Scientist: The target is an excisionase family DNA binding protein from Nocardiopsaceae.

Target sequence: MSPQAASVSDPNELLKVSEVCRELRISRSTWDRMVRLNEAPRMKRMGGKRGEIRVRRRWLDEWLENNAG

Starting nanobody, numbered sequentially along the chain: EVQLVESGGGLVQPGGSLRLSCAASGFTFDEYYMSWVRQAPGKGLEWVATILAVLGRTYYVDSVKGRFTISRDNAKKSLYLQMNSLRAEDTAVYYCARGDERYRVITGPFYFDHRGQGTLVTVSS

Predicted complex (target, then binder):
Amino acid sequence: MSPQAASVSDPNELLKVSEVCRELRISRSTWDRMVRLNEAPRMKRMGGKRGEIRVRRRWLDEWLENNAG
Amino acid sequence: EVQLVESGGGLVQPGGSLRLSCAASGFTFDEYYMSWVRQAPGKGLEWVATILAVLGRTYYVDSVKGRFTISRDNAKKSLYLQMNSLRAEDTAVYYCARGDERYRVITGPFYFDHRGQGTLVTVSS
């Protein structure tokens, strides 16, 4: 039996903006422009208007798959 | 004033290629997603392809995937459609369309608030 833990991702995992930018290989300013133009993946602000932005793994994965076209 | 001017249409044999161009002026081109739409004789308007503003993500109607490539050059304020392996059903007037800034969506449906005069593509043996 072979552990497959490295290939298993949690679709509910919450990613920081910095982690998303690293995965997409973009700058924070590029991310901010994507957000302003409504071209960024779905995201969630935690804890009200001062809260940090988080992106659920499932939302990032879906966003990546939609660009397969 | 927003202006979109298409060019590059013409008569081509099945299996051939054409490259359409669209020159944009009168707006901040790099802040809008852009689309190609087409209207075949006697038919309604059909969405063909869209390219987003920031990362240039692209979307295509299924019937053209693998054959058509949308691209943009923000420095030249230009939109392009490379059409390969053309078929008779691709015969249409092709329009360059600017995305509607009020309805910015990731995957569609894509809306537009301006389009050009169109350029005719005829694919005939």

Colleague: Every structure and effect on binding here comes from a predictive model's assessment of the interface, not from measurement.

Scientist: What does L55W do in the binder's CDR2?

Colleague: It is disfavored by the calculation. Leu55 rests against target Met34, whereas the mutant cannot be placed reliably on the target. Tryptophan may be too bulky there. The starting design remains the template, the best design so far.

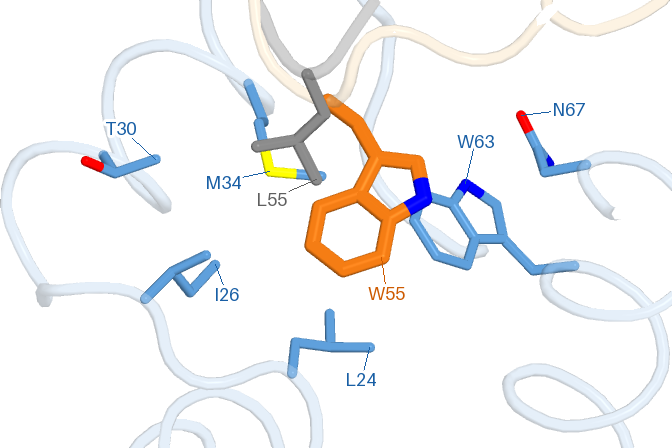
L55W near target Ile26, Met34 and Trp63, with the old side chain gray, the new one orange and target residues blue. These views use one predicted model apiece and draw its polar contacts as dashes; a bond that most other predictions lack is treated as absent in the text.

Scientist: How about V54G with T58L, both in CDR2?

Colleague: Computed binding goes down sharply. Val54 lies against target Arg33 and Met34 and makes a backbone hydrogen bond to target Glu39, while binder Thr58 only grazes target Asn67 and Gly69. The mutant has no dependable placement. Losing valine's packing is a plausible cause, but the two substitutions cannot be separated.

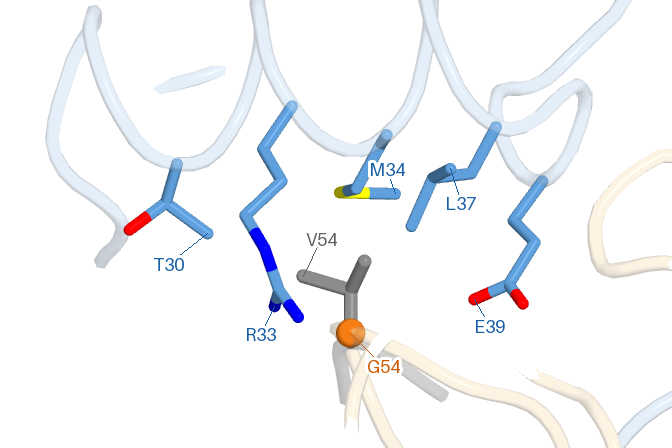
V54G laid onto the template's pose, near target Arg33, Met34 and Glu39.

Scientist: And V54L alone?

Colleague: It is a far poorer predicted binder. The model no longer settles on a bound arrangement. Leucine is hydrophobic like valine, so its greater length or different branching may fit badly beside target Arg33 and Met34.

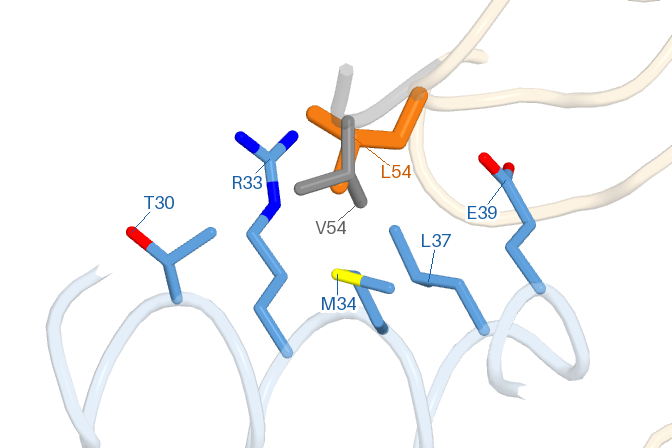
V54L beside target Arg33, Met34 and Glu39.

Scientist: What happens with I106L in CDR3?

Colleague: It is predicted to be neutral, so the template stands. Ile106 just brushes target Trp63, whereas leucine settles against both that ring and target Glu39. The added contact brings no evident advantage.

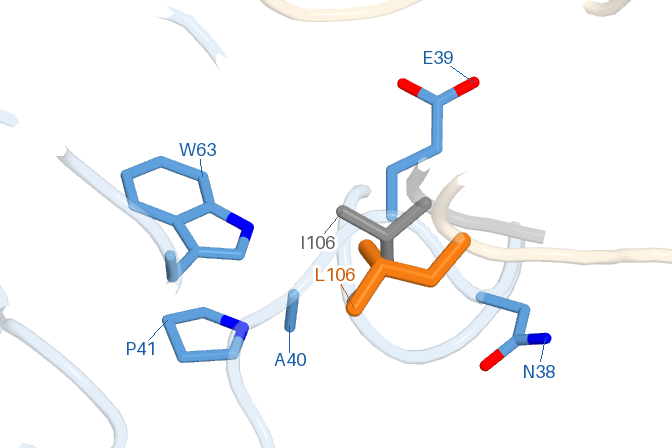
I106L near target Glu39 and Trp63.

Scientist: What about E101R with I106W in the same loop?

Colleague: The pair is favored, and this mutant becomes the template. Glu101 has no consistent partner, but Arg101 lies against target Leu37 and makes a backbone hydrogen bond to target Asn38. Trp106 meets target Glu39 and Trp63, and binder Arg57 gains contact with target Leu64. A more fully engaged CDR3 may explain the gain, though neither substitution can take the credit alone.

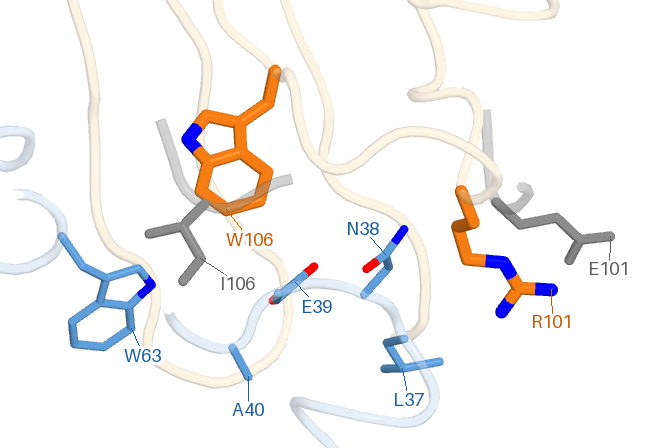
I106W and E101R near target Leu37, Asn38, Glu39 and Trp63, with the old binder laid onto the new pose.

Scientist: How does R57I in CDR2 fare with R101L?

Colleague: Computed binding goes down. Arg57 lies along target Trp63 and Leu64 and hydrogen bonds to their backbone. Isoleucine touches target Trp63 and Asn67, but its side chain cannot make those bonds. Leu101 keeps the backbone bond to target Asn38 while losing target Leu37. Either loss could contribute.

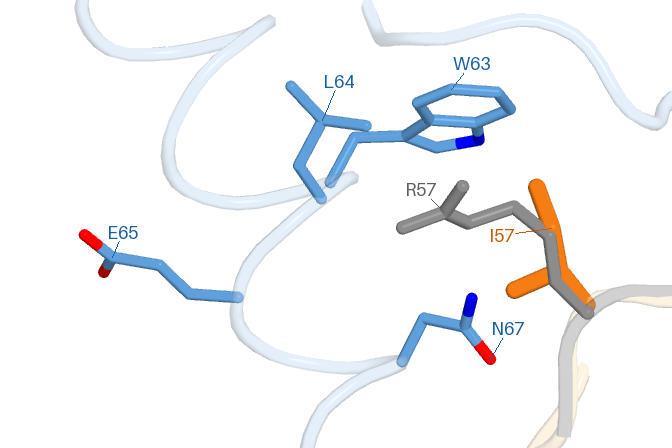
R57I near target Trp63, Leu64 and Asn67.

Scientist: And V54H together with R104N in CDR3?

Colleague: That is predicted to be strongly deleterious. In the template, Val54 sits against target Arg33 and Met34, while Arg104 contacts target Asn38 and bonds to the backbone of target Ala40. The mutant's placement is uncertain. A polar ring may suit valine's site poorly, but R104N could also matter.

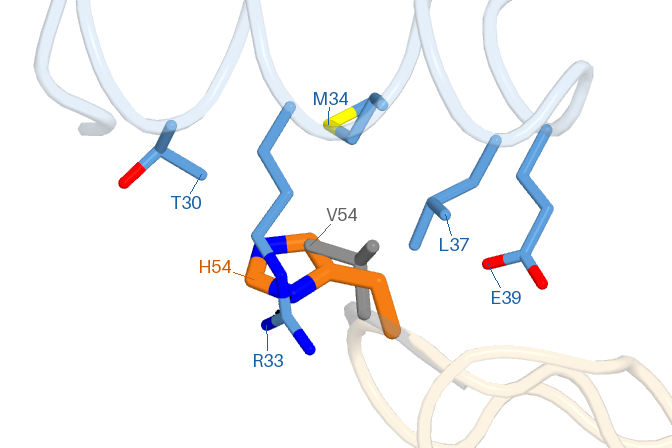
V54H beside target Arg33, Met34 and Glu39.

Scientist: What does Y103R do in CDR3?

Colleague: Computed binding is essentially unchanged. Tyrosine and arginine both merely skim target Asn38, which suggests that this side chain contributes little to the interface.

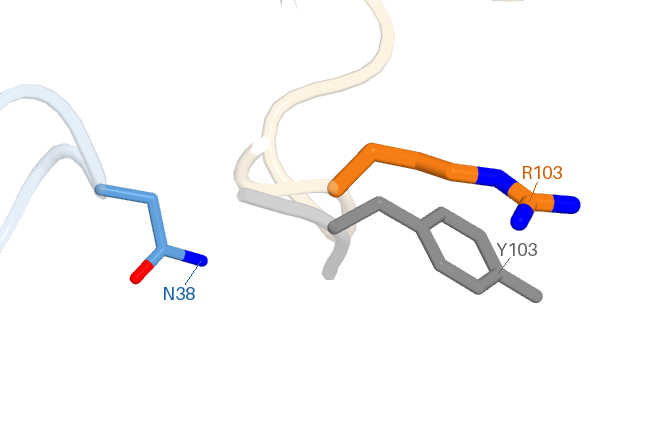
Y103R near target Asn38.

Scientist: What about R101G with W106T?

Colleague: The calculation has no clear preference, so the template keeps Arg101 and Trp106. Glycine loses target Leu37 but retains the backbone bond to target Asn38, and threonine keeps target Trp63 but loses target Glu39. Binder Arg57 and Arg104 also shed contacts. Meanwhile, binder Val105 gains a backbone-to-backbone hydrogen bond with target Asn38, which may compensate.

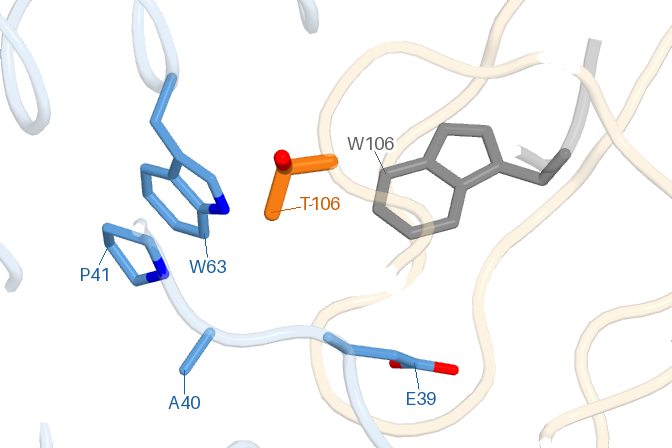
W106T near target Glu39 and Trp63, with the old binder laid onto the new pose.

Scientist: How does Y32H in CDR1 fare with R57I?

Colleague: This mutant is a better predicted binder and becomes the template. His32, like tyrosine, only grazes target Glu39. Ile57 stays against target Trp63, giving up arginine's hydrogen bonds and its contact with target Leu64. These contacts do not explain the gain. R57I appears in both a favored and a disfavored pair, so its own effect is unresolved.

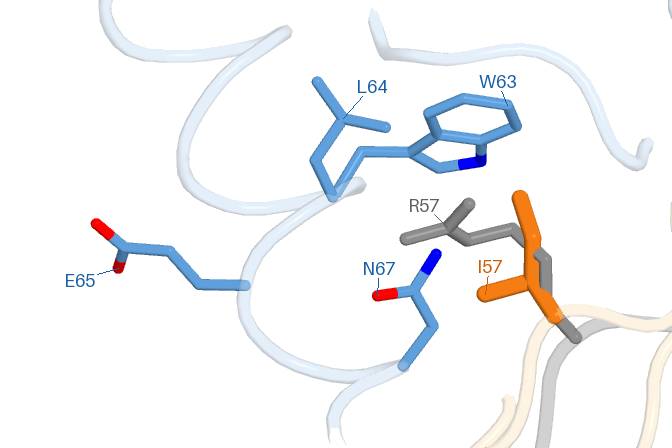
R57I beside target Trp63 and Leu64.

Scientist: What does A53D do in CDR2?

Colleague: It is disfavored. Aspartate keeps alanine's backbone hydrogen bond to target Glu39 and adds a salt bridge to target Arg33, but it also brings a negative charge close to that glutamate. The repulsion, with the cost of stripping water from a charged group, probably outweighs the new bridge.

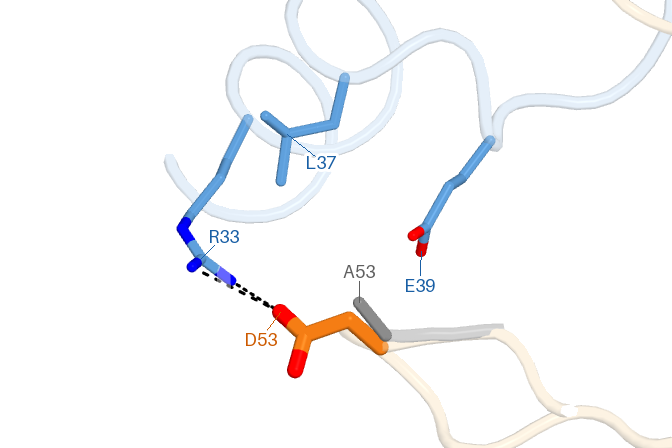
A53D near target Arg33 and Glu39.

Scientist: And V54T?

Colleague: Computed binding falls. Threonine retains target Met34 and the backbone bond to target Glu39, and adds another hydrogen bond to that glutamate, but it loses valine's packing against target Arg33. Since the two side chains are similar in shape, the site seems to prefer a methyl group to a hydroxyl.

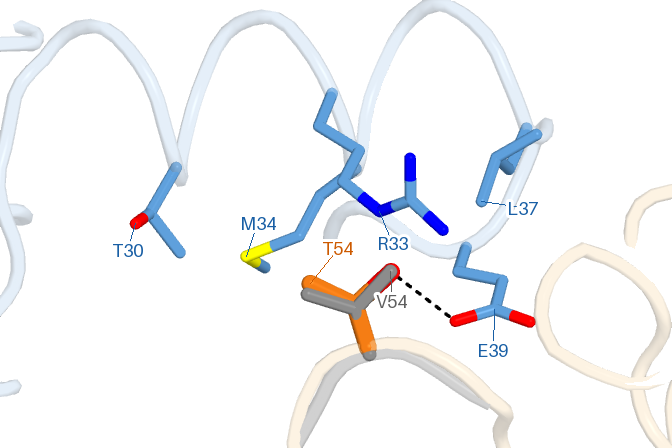
V54T beside target Arg33, Met34 and Glu39.

Scientist: What about L52E in CDR2 with Y103Q?

Colleague: The pair is predicted to be deleterious. Leu52 rests against target Glu39, and glutamate in its place puts two negative charges together. Gln103 remains at the fringe near target Asn38. Other contacts shift, with binder Leu55 losing target Ile26 and binder Arg104 approaching the like-charged target Arg42. Repulsion at position 52 is a likely cause, though it is not isolated.

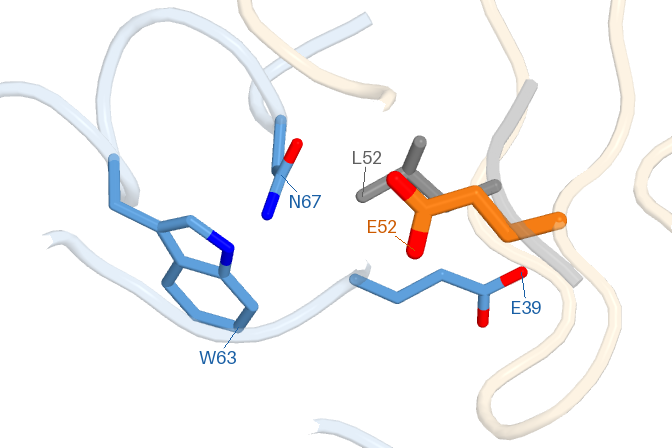
L52E near target Glu39, Trp63 and Asn67.

Scientist: How does R104P fare in CDR3?

Colleague: Computed binding goes up, and proline joins the template. Arg104 touches target Asn38 and Arg42 and bonds to the backbone of target Ala40, whereas proline keeps only the Asn38 contact. Proline may stiffen the loop in a useful shape, or removing a positive charge near target Arg42 may help.

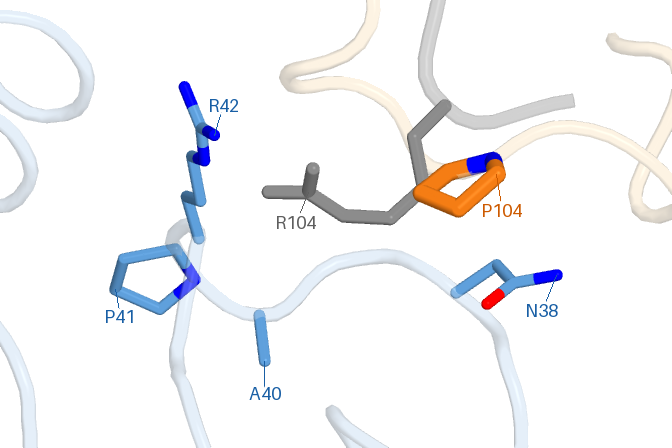
R104P near target Asn38, Ala40 and Arg42.

Scientist: And H32K with W106Q?

Colleague: The calculation strongly disfavors them. In this template, Trp106 lies against target Pro41 and Arg42, and glutamine retains only the latter. Lys32, like histidine, scarcely reaches target Glu39. Losing an aromatic face against proline may be costly, but the earlier mutant containing W106T is neutral, so the lysine or the changed template could matter too.

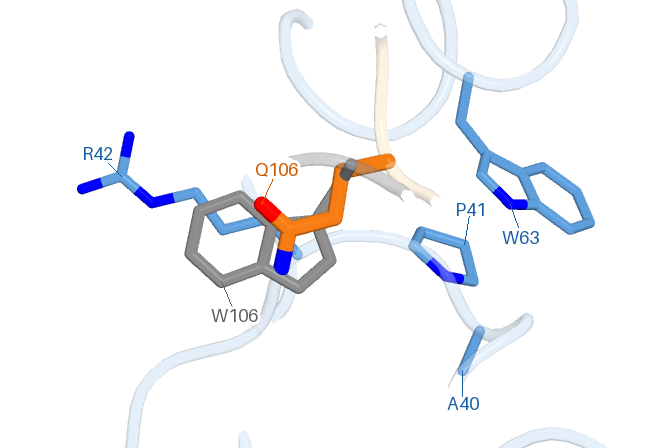
W106Q near target Pro41 and Arg42.

Scientist: What does V54K do?

Colleague: It gives a much poorer predicted binder. Lysine keeps valine's contacts and reaches target Leu37, but places a positive charge beside target Arg33. Binder Asp30 loses its backbone bond to that arginine, and binder Glu31 loses its salt bridge to target Arg36. Repulsion and extra length plausibly disturb the neighboring CDR1.

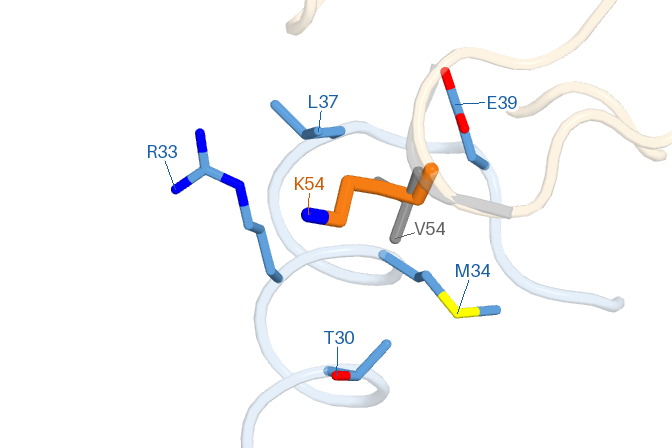
V54K beside target Arg33, Met34 and Leu37.

Scientist: What about D30N in CDR1?

Colleague: It is predicted to be neutral and is not carried forward. Aspartate and asparagine both make the backbone hydrogen bond to target Arg33, so the negative charge appears dispensable in this template.

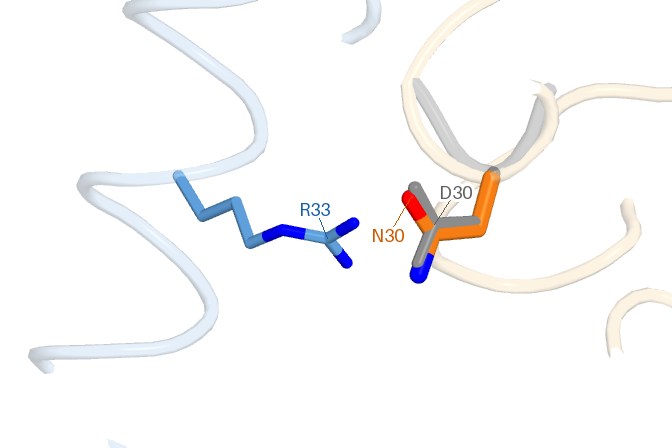
D30N near target Arg33.

Scientist: And V54I?

Colleague: Computed binding stays about level, and the template keeps valine. Isoleucine preserves valine's contacts and adds target Leu37, while binder Asp30 loses its bond to target Arg33. Like valine, it is nonpolar and branches at the beta carbon, which may be why it is tolerated.

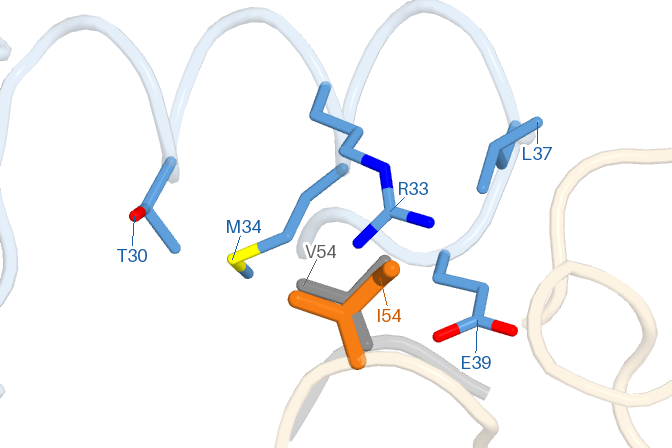
V54I beside target Arg33, Met34 and Leu37.

Scientist: How does V54L fare with Y59W, also in CDR2?

Colleague: This mutant is disfavored. Leucine keeps valine's contacts and adds target Leu37, but binder Asp30 loses its bond to target Arg33, and binder Glu31 switches its salt bridge from target Arg36 to Arg33. Trp59 retains tyrosine's hydrogen bond to the backbone of target Trp63, while its packing moves from target Asn66 to Trp63 and Asn67. Leucine is suspect given its earlier result, but Y59W is not tested alone.

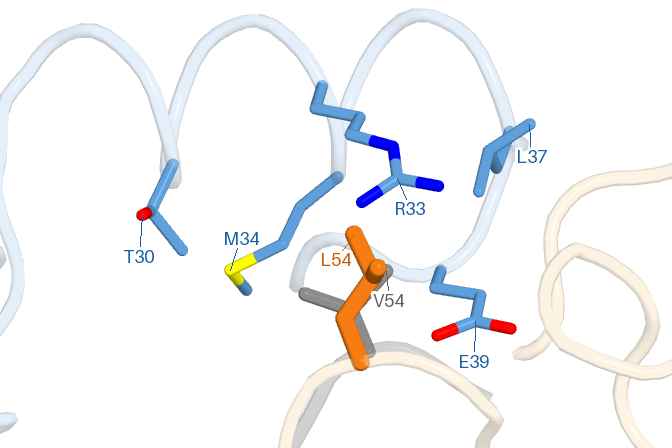
V54L near target Arg33, Met34 and Leu37.

Scientist: Which design comes out best overall?

Colleague: The template carrying Y32H, R57I, E101R, R104P and I106W. It is a far better predicted binder than the start, and its interface is modelled with confidence.

Its sequence is: EVQLVESGGGLVQPGGSLRLSCAASGFTFDEHYMSWVRQAPGKGLEWVATILAVLGITYYVDSVKGRFTISRDNAKKSLYLQMNSLRAEDTAVYYCARGDRRYPVWTGPFYFDHRGQGTLVTVSS

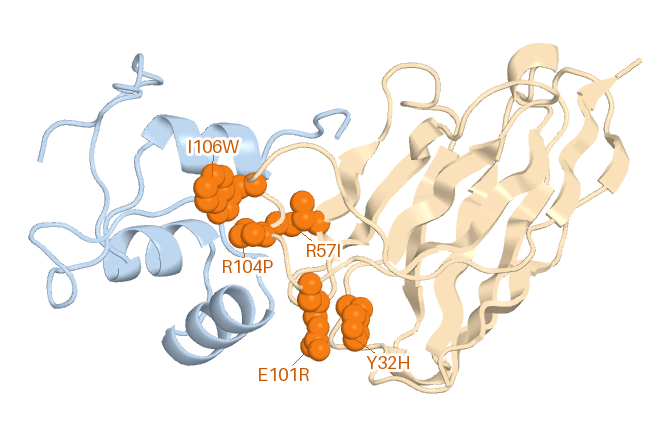
The final complex, with the target pale blue, the binder pale orange and side chains that differ from the start as orange spheres.

Scientist: What does this target want from a binder?

Colleague: The predictions favor a compact, nonpolar CDR2 patch. The clearest preference is for valine or isoleucine at binder position 54, against target Arg33 and Met34. Beside it, Leu55 covers target Ile26 and Met34, Leu52 rests against target Glu39, and positions 53 and 54 make backbone hydrogen bonds to that glutamate. Binder Ile57 and Tyr59 engage target Trp63, while Glu31 in CDR1 pairs with target Arg36.

In CDR3, they favor proline over arginine at 104, in a loop whose positions 101 and 105 make backbone bonds to target Asn38. The best design also sets Arg101 against target Leu37 and Trp106 against target Pro41 and Arg42, although neither is shown to be essential. Binder positions 30 and 103 appear more tolerant.

The predictions argue against acidic residues at binder positions 52 and 53 near target Glu39, tryptophan at 55, and leucine, polar or positively charged residues at 54, probably along with glycine. At this site, an added contact is seldom favored when it compromises fit or brings like charges together.